Substitutions in an antibody Fv against LptE

The target is the LPS-assembly lipoprotein LptE from Candidatus Paracaedibacteraceae.

Target sequence: MNQLQRILILPILAYGLSSCGFSPMYCGDRSQTQAICLTVKGDGFFAYKFRRELEKQLAILPRLNNQEYKLAITLSETKAAATYAEDASITRSQITVHASYQLRHMDRAIGEFKNEVTTSYPVVATDEFITRNADQAAITRAAIALAEDVARDVNRLLRTDGKNP

Starting Fv, numbered sequentially along each chain: VH: EVQLVESGGGLVRPGRSLRLSCTVSGFPFEFLDISWVRQAPGKGLEWISFIQGEVFGGTKEYAASVKGRFTISRDDSKNIAYLQMNSLKTEDTAVYYCTREGFVYSSDGYSYGMPVWGQGTTVTVSS VL: DIQMTQSPSSLSASVGDRVTITCRTSQDIGTYLAWYQQKPGKAPKLLIFDADRLLTGVPSRFSGSGSGTVFTLTISSLQPEDFAAYYCQQTRTTPGTFGQGTRLEIK

This is the structural model for those sequences.
Amino acid sequence: MNQLQRILILPILAYGLSSCGFSPMYCGDRSQTQAICLTVKGDGFFAYKFRRELEKQLAILPRLNNQEYKLAITLSETKAAATYAEDASITRSQITVHASYQLRHMDRAIGEFKNEVTTSYPVVATDEFITRNADQAAITRAAIALAEDVARDVNRLLRTDGKNP
Amino acid sequence: EVQLVESGGGLVRPGRSLRLSCTVSGFPFEFLDISWVRQAPGKGLEWISFIQGEVFGGTKEYAASVKGRFTISRDDSKNIAYLQMNSLKTEDTAVYYCTREGFVYSSDGYSYGMPVWGQGTTVTVSS
Amino acid sequence: DIQMTQSPSSLSASVGDRVTITCRTSQDIGTYLAWYQQKPGKAPKLLIFDADRLLTGVPSRFSGSGSGTVFTLTISSLQPEDFAAYYCQQTRTTPGTFGQGTRLEIK
């Protein structure tokens, strides 16, 4: 029993350390929207929020043609202290989120971009609940802004692709 | 900006093996398509191998002149593409370039080409 | 494979001359053709893609034309830095085959 529990814990830790790769390619409903097969590399709360928001943004793009596109995105984030109190404790944290992405048509790249969004939130040393909520709100704002940037770039490329198919 | 640096060239006897490396930076490597192109002394350019970005399937292609002897591969954790060259012949003597196949943009649209090249690494196959 | 044939294979010209290099293909490639310049000891540089579109930073004395199976690269007024080898490449299919090259030499 204890050895089986240790074995089960070890696979979970190894899974987390190997970093989950790209999600499977997902192509949305093609009846009313542009056919874009999406894959995203990243994990955690930021990646979840970003993926959901991007899917929403892509779903509202008008169908411009019957062509199918592939969009691949790699995400990363960094956190850093932004301000300090006199006792050297952190009073604000800064989050920078990054996306690198490439759009393909018929397996040829038609655009590639890097974008980032920086946001910050207060750190309240005496209240971990307030700090955690501020962190999640900041990540959510950054994820939405970044997804809007990606969707804007994709829409721009889709509008120019029909010139040289 | 995507940059490519080749390494691993040298002098080798016929029938032996050599592995070339192409180190890539400036964009997520798993998205990039890489080709090897060679140029024999005083001769023109010859495309020899291609590997697709891993995210898009990682497919491989070879020129007839090297198929069965050369193997292209990639290690995305190190940002390196490899060309394993086996059963080398004197006619394999050349400068070997790695190149990024991909996006070339103008205001009127886009196209596909080889906009980025490494500086090359020299392979000499002789007795 | 799509065969690519350049003519002439070598050419002597003087500074200020107008030079034309031709690339012929074994099958129709539309406008999927690129032109490269290569100086001795250096890697090739892309000059023109999609048959007639200049890459940013390429001097306007270079121009490309053609579609289908016959393509041309023209240098309207040759400069000293233009003496090099020139290659066409079809970009319609894999493998992206190259022409045999044209050496442009100073007279």
């Amino acid at each position: 029993m204890n050895q089986l529990q240790r074995i089960l814990i070890l696979p979970i830790l190894a899974y987390g350390l190997s970093s989950c790769g790209f999600s499977p390619m997902y192509c949305g409903d093609r009846s009313q929207t542009q056919a874009i097969c999406l894959t995203v590399k990243g994990d955690g709360f930021f990646a979840y929020k970003f993926r959901r928001e991007l899917e929403k943004q892509l779903a509202i793009l008008p169908r411009l043609n019957n062509q199918e596109y592939k969009l691949a995105i790699t995400l990363s984030e960094t956190k850093a202290a932004a301000t300090y109190a006199e006792d050297a404790s952190i009073t604000r944290s800064q989050i920078t989120v990054h996306a690198s992405y490439q759009l393909r048509h018929m397996d040829r790249a038609i655009g590639e971009f890097k974008n980032e969004v920086t946001t910050s939130y207060p750190v309240v040393a005496t209240d971990e609940f307030i700090t955690r909520n501020a962190d999640q709100a900041a990540i959510t704002r950054a994820a939405i802004a970044l997804a809007e940037d990606v969707a804007r770039d994709v829409n721009r490329l889709l509008r120019t692709d029909g010139k040289n198919p | 900006e995507v940059q490519l640096v080749e390494s691993g060239g040298g002098l080798v006897r016929p029938g032996r093996s050599l592995r070339l490396s192409c180190t890539v930076s400036g964009f997520p490597f798993e998205f990039l398509d890489i080709s090897w192109v060679r140029q024999a002394p005083g001769k023109g350019l010859e495309w020899i191998s291609f590997i697709q970005g891993e995210v898009f399937g990682g497919t491989k292609e070879y020129a007839a002149s090297v198929k069965g002897r050369f193997t292209i591969s990639r290690d995305d954790s190190k940002n390196i593409a490899y060309l394993q060259m086996n059963s080398l012949k004197t006619e394999d003597t050349a400068v070997y370039y790695c190149t990024r196949e991909g996006f070339v943009y103008s205001s009127d649209g886009y196209s596909y080409g080889m906009p980025v090249w490494g500086q090359g690494t020299t392979v000499t196959v002789s007795s | 494979d799509i065969q690519m044939t350049q003519s002439p294979s070598s050419l002597s010209a003087s500074v200020g001359d107008r030079v034309t290099i031709t690339c012929r293909t074994s099958q129709d490639i539309g406008t999927y053709l690129a032109w490269y310049q290569q100086k001795p000891g250096k890697a090739p540089k892309l000059l023109i893609f999609d048959a007639d579109r200049l890459l940013t930073g390429v001097p306007s004395r270079f121009s490309g034309s053609g579609s289908g199976t016959v393509f041309t690269l023209t240098i309207s007024s040759l400069q000293p830095e233009d003496f090099a080898a020139y290659y066409c490449q079809q970009t319609r299919t894999t493998p992206g085959t190259f022409g045999q090259g044209t050496r442009l030499e100073i007279k």

All structures and outcomes here come from computer prediction, and none has been measured in an assay.

The first round is heavy-chain Arg100Gly, in CDR-H3, where the arginine forms a salt bridge with target Glu112. Predicted affinity decreases sharply. The variant has no reliable pose, which suggests that this charge pair helps anchor the antibody.

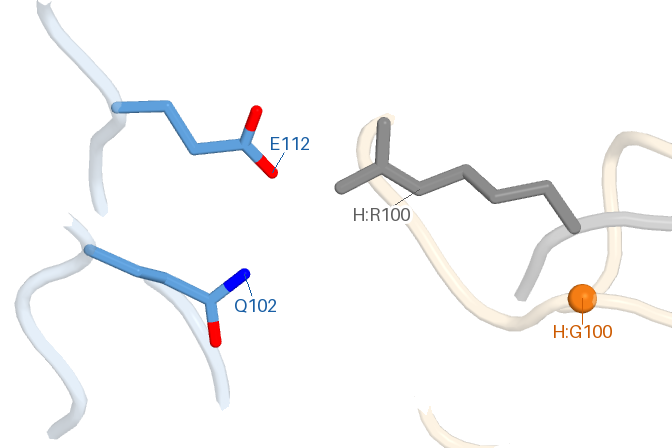
Heavy-chain Arg100Gly near target Gln102 and Glu112, with the old side chain gray, the new one orange and target residues blue. Here and below, any dashes link polar atoms that lie close in one sampled model; only those that persist from model to model count as bonds in the text.

Next is light-chain Asp52Ser, at a CDR-L2 position with no consistent target contact. Predicted affinity is about the same. Serine makes no lasting contact either, so the starting Fv remains the best design so far.

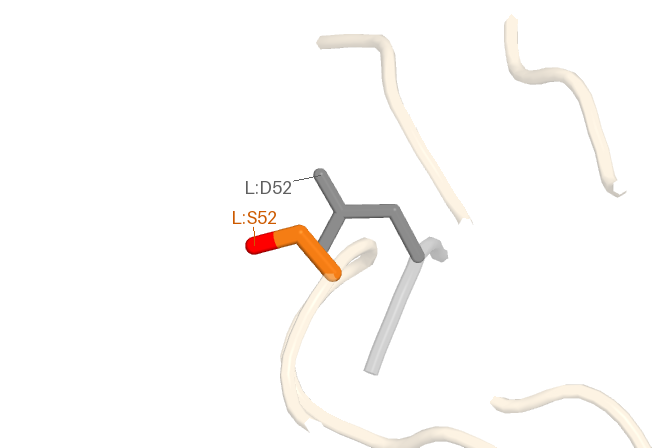
Light-chain Asp52Ser, with no target residue close enough to draw.

Round three combines heavy-chain Phe31Leu, Phe56Met, Tyr110Leu and Tyr112Phe. Phe31 rests against target Phe22, Ala72, Ile73, Tyr101 and Gln102, and Phe56 against target Lys70, Ala72, Gln102 and Arg104. The tyrosines reach target Ile110, Asp161 and Arg108. The result is a much poorer predicted binder, without a dependable pose. Losing so much aromatic surface may be responsible, but no single substitution can be blamed.

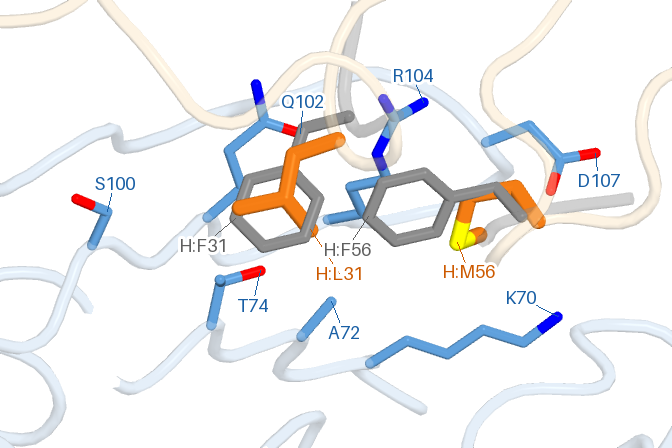
Heavy-chain Phe31Leu and Phe56Met beside target Lys70, Ala72, Gln102 and Arg104.

Round four tries heavy-chain Glu30Ser, Leu32Arg and Val55Gln with light-chain Thr91Val. Glu30 pairs with target Lys41 and, like Val55, touches target Phe22. Leu32 grazes target Gln102 and Glu112, while the Thr91 backbone hydrogen-bonds to target Arg108. This variant is predicted to bind far worse, and its placement is uncertain. The missing salt bridge is one possible cause among several.

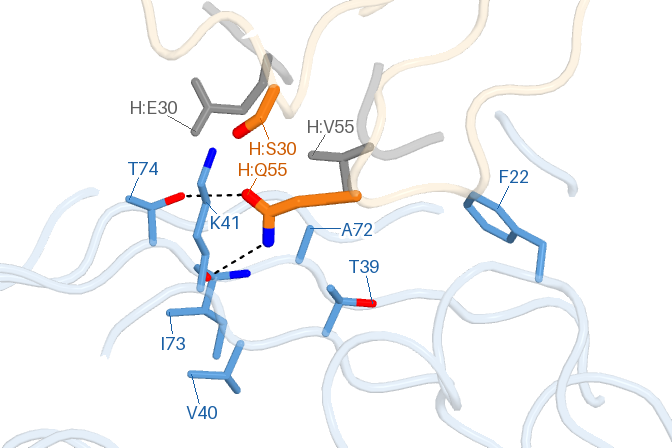
Heavy-chain Val55Gln and Glu30Ser near target Phe22, Thr39 and Lys41.

Heavy-chain Asp33Ser changes a CDR-H1 residue that forms a salt bridge with target Arg104. Predicted affinity decreases steeply, and no trustworthy pose emerges. Serine is polar but neutral, so the negative charge is probably what matters.

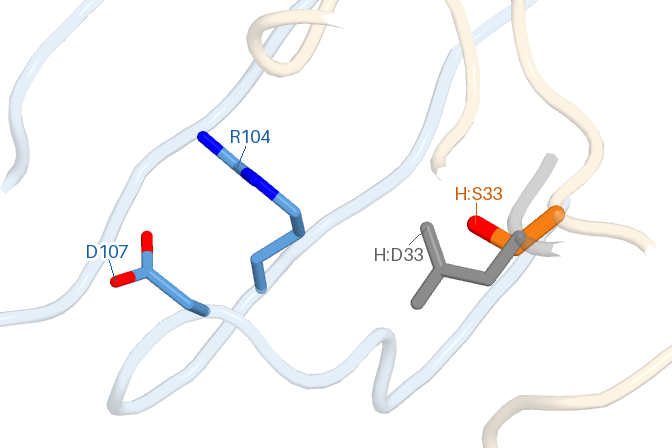
Heavy-chain Asp33Ser beside target Arg104 and Asp107.

Heavy-chain Phe56Ile replaces the CDR-H2 ring lying across target Lys70, Ala72, Gln102 and Arg104. It is a poorer predicted binder. Isoleucine keeps only the Arg104 contact, and the hydrogen bonds to target Lys114 and Asp161 disappear elsewhere. A broad, flat ring likely covers these strand residues better than a short, branched side chain.

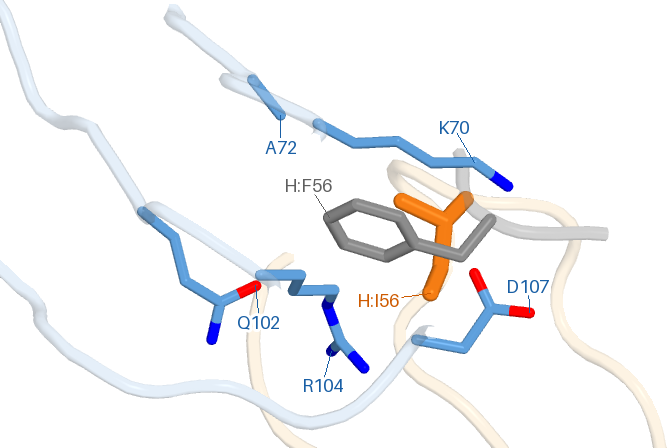
Heavy-chain Phe56Ile against target Lys70, Ala72, Gln102 and Arg104.

Round seven combines heavy-chain Gly26Glu, Phe27Met and Val55Tyr with light-chain Arg92Asp. The Gly26 and Arg92 backbones hydrogen-bond to target Lys114 and Arg108, respectively. Phe27 lies against target Glu112 and Lys114, and Val55 against target Phe22. The combination is predicted to bind much worse. With no reliable pose, the cause cannot be traced to one position.

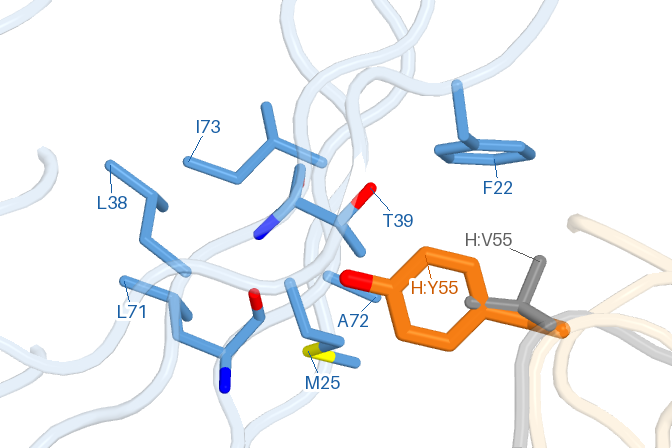
Heavy-chain Val55Tyr, laid onto the earlier design's pose, near target Phe22, Met25 and Thr39.

Heavy-chain Phe27Glu alone alters that CDR-H1 ring against target Glu112 and Lys114. Predicted affinity decreases greatly, and the pose becomes uncertain. Glutamate could in principle pair with the lysine, but the lost ring and repulsion from Glu112 plausibly outweigh that.

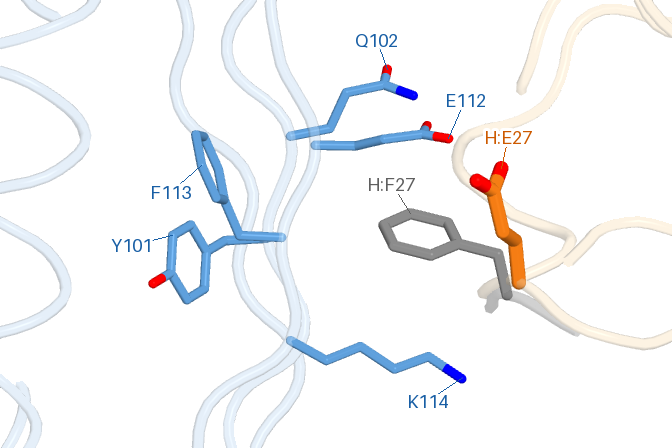
Heavy-chain Phe27Glu, laid onto the earlier design's pose, near target Glu112, Phe113 and Lys114.

Light-chain Pro95Arg changes a CDR-L3 residue with no persistent target contact. The variant is a better predicted binder and becomes the best design so far. Arginine also stays off the target, although heavy-chain Phe27 now reaches target Ser100. Any effect is presumably indirect, and the contacts do not explain it.

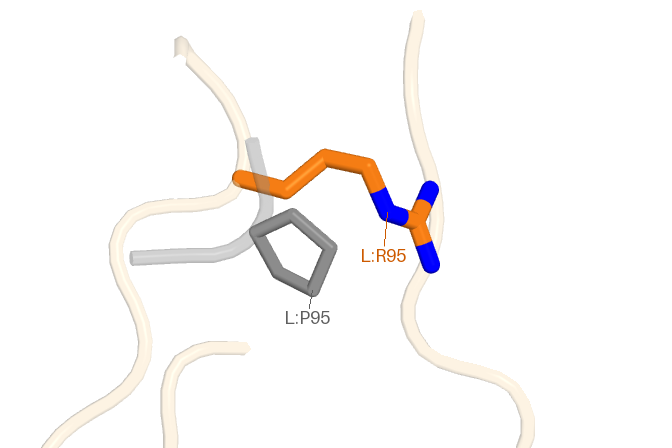
Light-chain Pro95Arg, with no target residue within drawing range.

On that background, heavy-chain Arg100Ile revisits the salt bridge to target Glu112. It is predicted to bind far worse, with no dependable pose. Hydrophobic bulk serves no better than glycine did, pointing to a need for arginine's charge and reach.

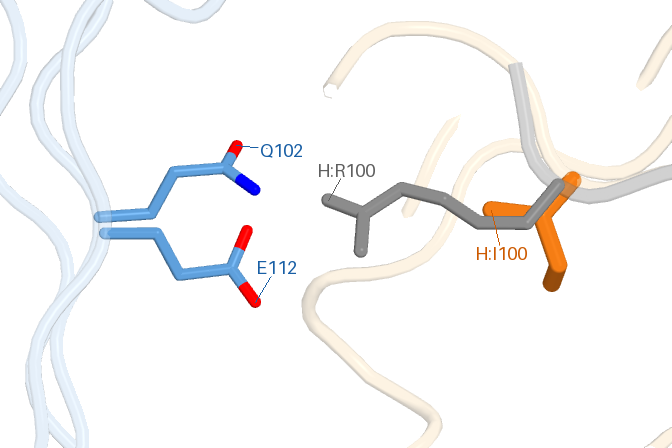
Heavy-chain Arg100Ile near target Gln102 and Glu112.

Round eleven brings heavy-chain Phe31Leu, Phe103Pro and Pro115Val together with light-chain Tyr32Trp. Phe31 currently contacts target Ala72, Ile73, Thr74, Tyr101 and Gln102, with a backbone hydrogen bond to target Arg104. Phe103 lies on target Ala109, Gly111 and Glu112, and the other two have no regular contact. Predicted affinity increases, and all four substitutions are carried forward.

Leu31 sits against target Phe22 and Ala72, its backbone bonding to target Gln102 and Arg104. Pro103 retains target Ala109, Trp32 brushes target Pro165, and Val115 stays clear. Heavy-chain Glu30 and Tyr105 gain hydrogen bonds to target Thr74 and the target Ile110 backbone, respectively. The loops may be seated better, though credit belongs to the group. Leucine at 31, also present in round three, is evidently acceptable here.

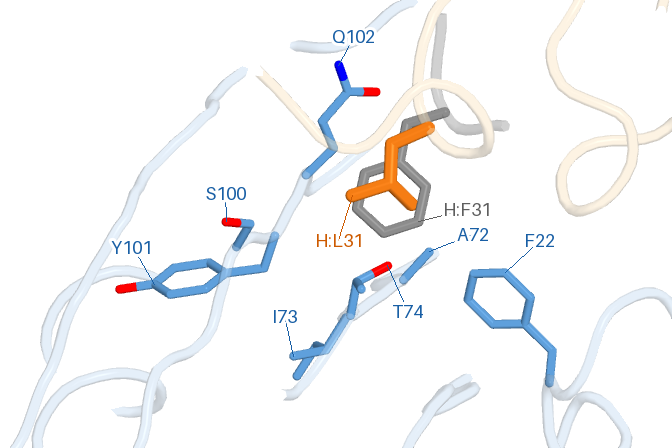
Heavy-chain Phe31Leu among target Phe22, Ala72, Thr74, Tyr101 and Gln102.

Heavy-chain Leu31Tyr now replaces that leucine against target Phe22 and Ala72. This is a far poorer predicted binder. Tyrosine makes new hydrogen bonds to target Ile73 and Thr74, but heavy-chain Pro28 and Glu30 lose their hold on Thr74, and heavy-chain Tyr105 loses its bond to target Ile110. Since phenylalanine was accommodated earlier, the hydroxyl is the likely problem, perhaps by displacing neighbors.

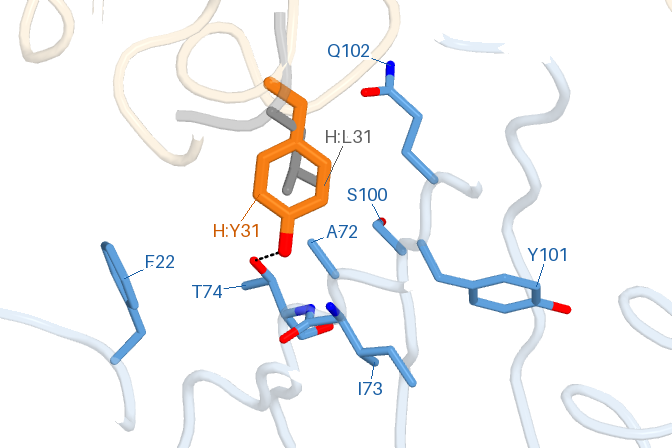
Heavy-chain Leu31Tyr near target Ala72, Ile73, Thr74 and Tyr101.

Light-chain Asp52Ser returns on the current background, where the aspartate still lacks a stable target contact. The variant is predicted to bind about equally well and is not kept. Serine remains uninvolved, suggesting that this charge matters little.

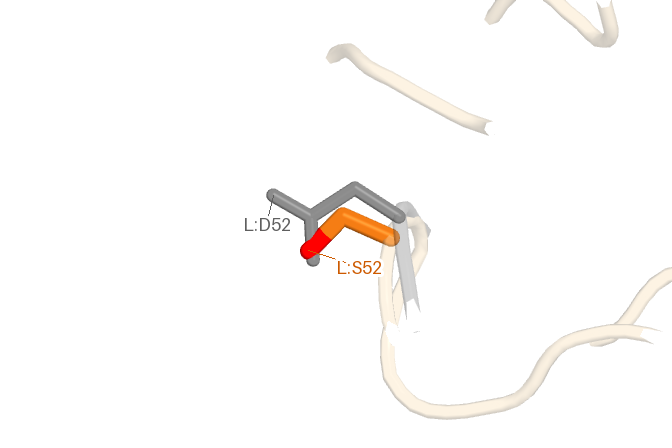
Light-chain Asp52Ser, with no target residue near enough to show.

Heavy-chain Pro28Ala changes a CDR-H1 residue touching target Thr74 and Ser100. Predicted affinity is essentially unchanged, and proline stays. Alanine keeps Thr74 but loses Ser100, so a small side chain seems sufficient.

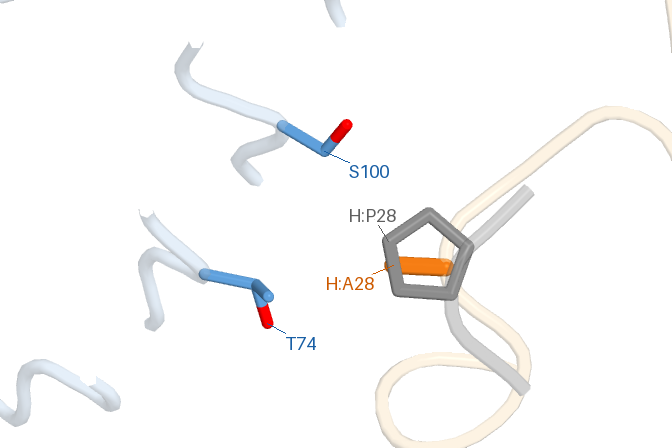
Heavy-chain Pro28Ala beside target Thr74 and Ser100.

Heavy-chain Asp108Asn neutralizes a CDR-H3 residue with no sustained target contact. It is a comparable predicted binder and is not adopted. Asparagine stays unengaged too. Heavy-chain Glu101 gains a salt bridge to target Arg108 while heavy-chain Tyr105 loses its bond to target Ile110, and these changes may offset each other.

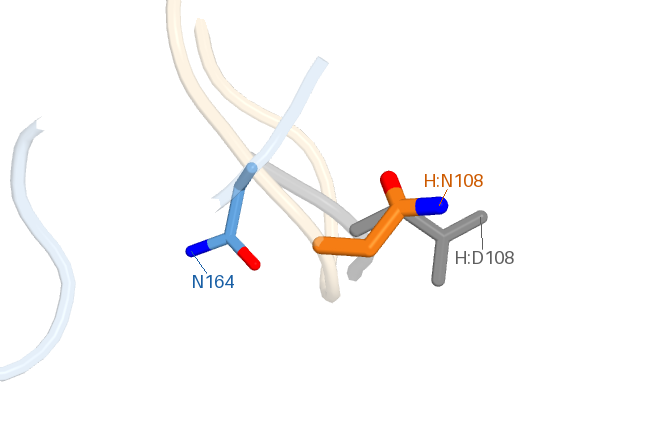
Heavy-chain Asp108Asn near target Asn164.

Heavy-chain Val104Leu lengthens another CDR-H3 residue without a consistent target contact. The variant is predicted to bind better and becomes the best design so far. Leucine rests against target Ile110 and forms a backbone-to-backbone hydrogen bond with target Ala109. Light-chain Trp32 also meets target Arg108, although some hydrogen bonds from heavy-chain Leu31 and Tyr105 are lost. The extra reach probably gives the loop a hydrophobic hold on this strand.

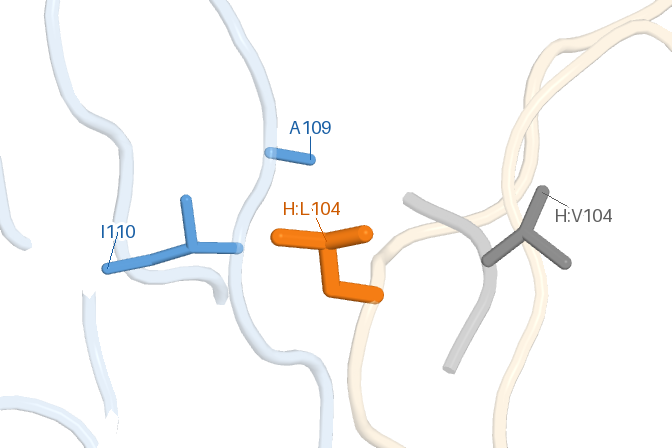
Heavy-chain Val104Leu beside target Ala109 and Ile110, with the old binder laid onto the new pose.

Heavy-chain Leu32Phe enlarges a CDR-H1 residue that only skims target Gln102, Arg104 and Glu112. Predicted affinity decreases sharply. The ring contacts Glu112, but the pose moves: heavy-chain Gly26 loses its bond to target Lys114, and heavy-chain Phe27 leaves target Ser100 and Glu112. There is probably too little room for the larger side chain.

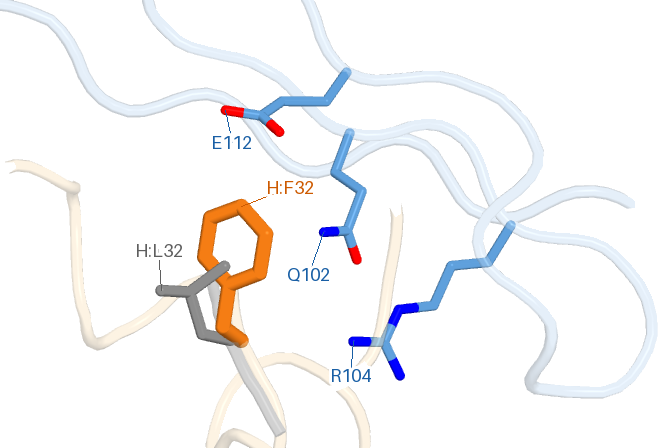
Heavy-chain Leu32Phe near target Gln102, Arg104 and Glu112.

The overall best design comes from the Val104Leu round. It carries heavy-chain Phe31Leu, Phe103Pro, Val104Leu and Pro115Val, plus light-chain Tyr32Trp and Pro95Arg. It is a far better predicted binder than the starting Fv, and its interface is modelled with confidence.

Final sequence: VH: EVQLVESGGGLVRPGRSLRLSCTVSGFPFELLDISWVRQAPGKGLEWISFIQGEVFGGTKEYAASVKGRFTISRDDSKNIAYLQMNSLKTEDTAVYYCTREGPLYSSDGYSYGMVVWGQGTTVTVSS VL: DIQMTQSPSSLSASVGDRVTITCRTSQDIGTWLAWYQQKPGKAPKLLIFDADRLLTGVPSRFSGSGSGTVFTLTISSLQPEDFAAYYCQQTRTTRGTFGQGTRLEIK

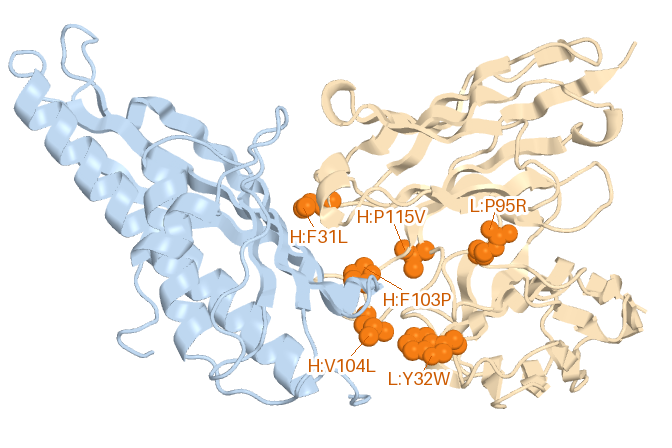
The whole final complex, with the target pale blue, the binder pale orange and side chains that differ from the start as orange spheres.

For this target, the predictions favor a mostly heavy-chain interface anchored by opposite charges: heavy-chain Arg100 against target Glu112, and heavy-chain Asp33 against target Arg104. Heavy-chain Glu30 also pairs with target Lys41, though it was never changed alone. Aromatic rings are favored at heavy-chain 27, over target Glu112 and Lys114, and at heavy-chain 56, over target Lys70, Ala72 and Arg104.

Heavy-chain 31 suits a nonpolar side chain near target Phe22 and Ala72, and heavy-chain 104 favors leucine against target Ile110, where CDR-H3 also makes backbone hydrogen bonds along the strand. Light-chain Trp32 and Thr91 support the interface at target Arg108, and light-chain Arg95 is favored without a clear contact explanation. Heavy-chain 28 and 108 and light-chain 52 tolerate the modest changes tried.

The predictions argue against neutralizing either anchoring charge, an acid at heavy-chain 27, isoleucine at heavy-chain 56, tyrosine at heavy-chain 31 or phenylalanine at heavy-chain 32. The last two show that a new contact can come at the expense of the surrounding fit.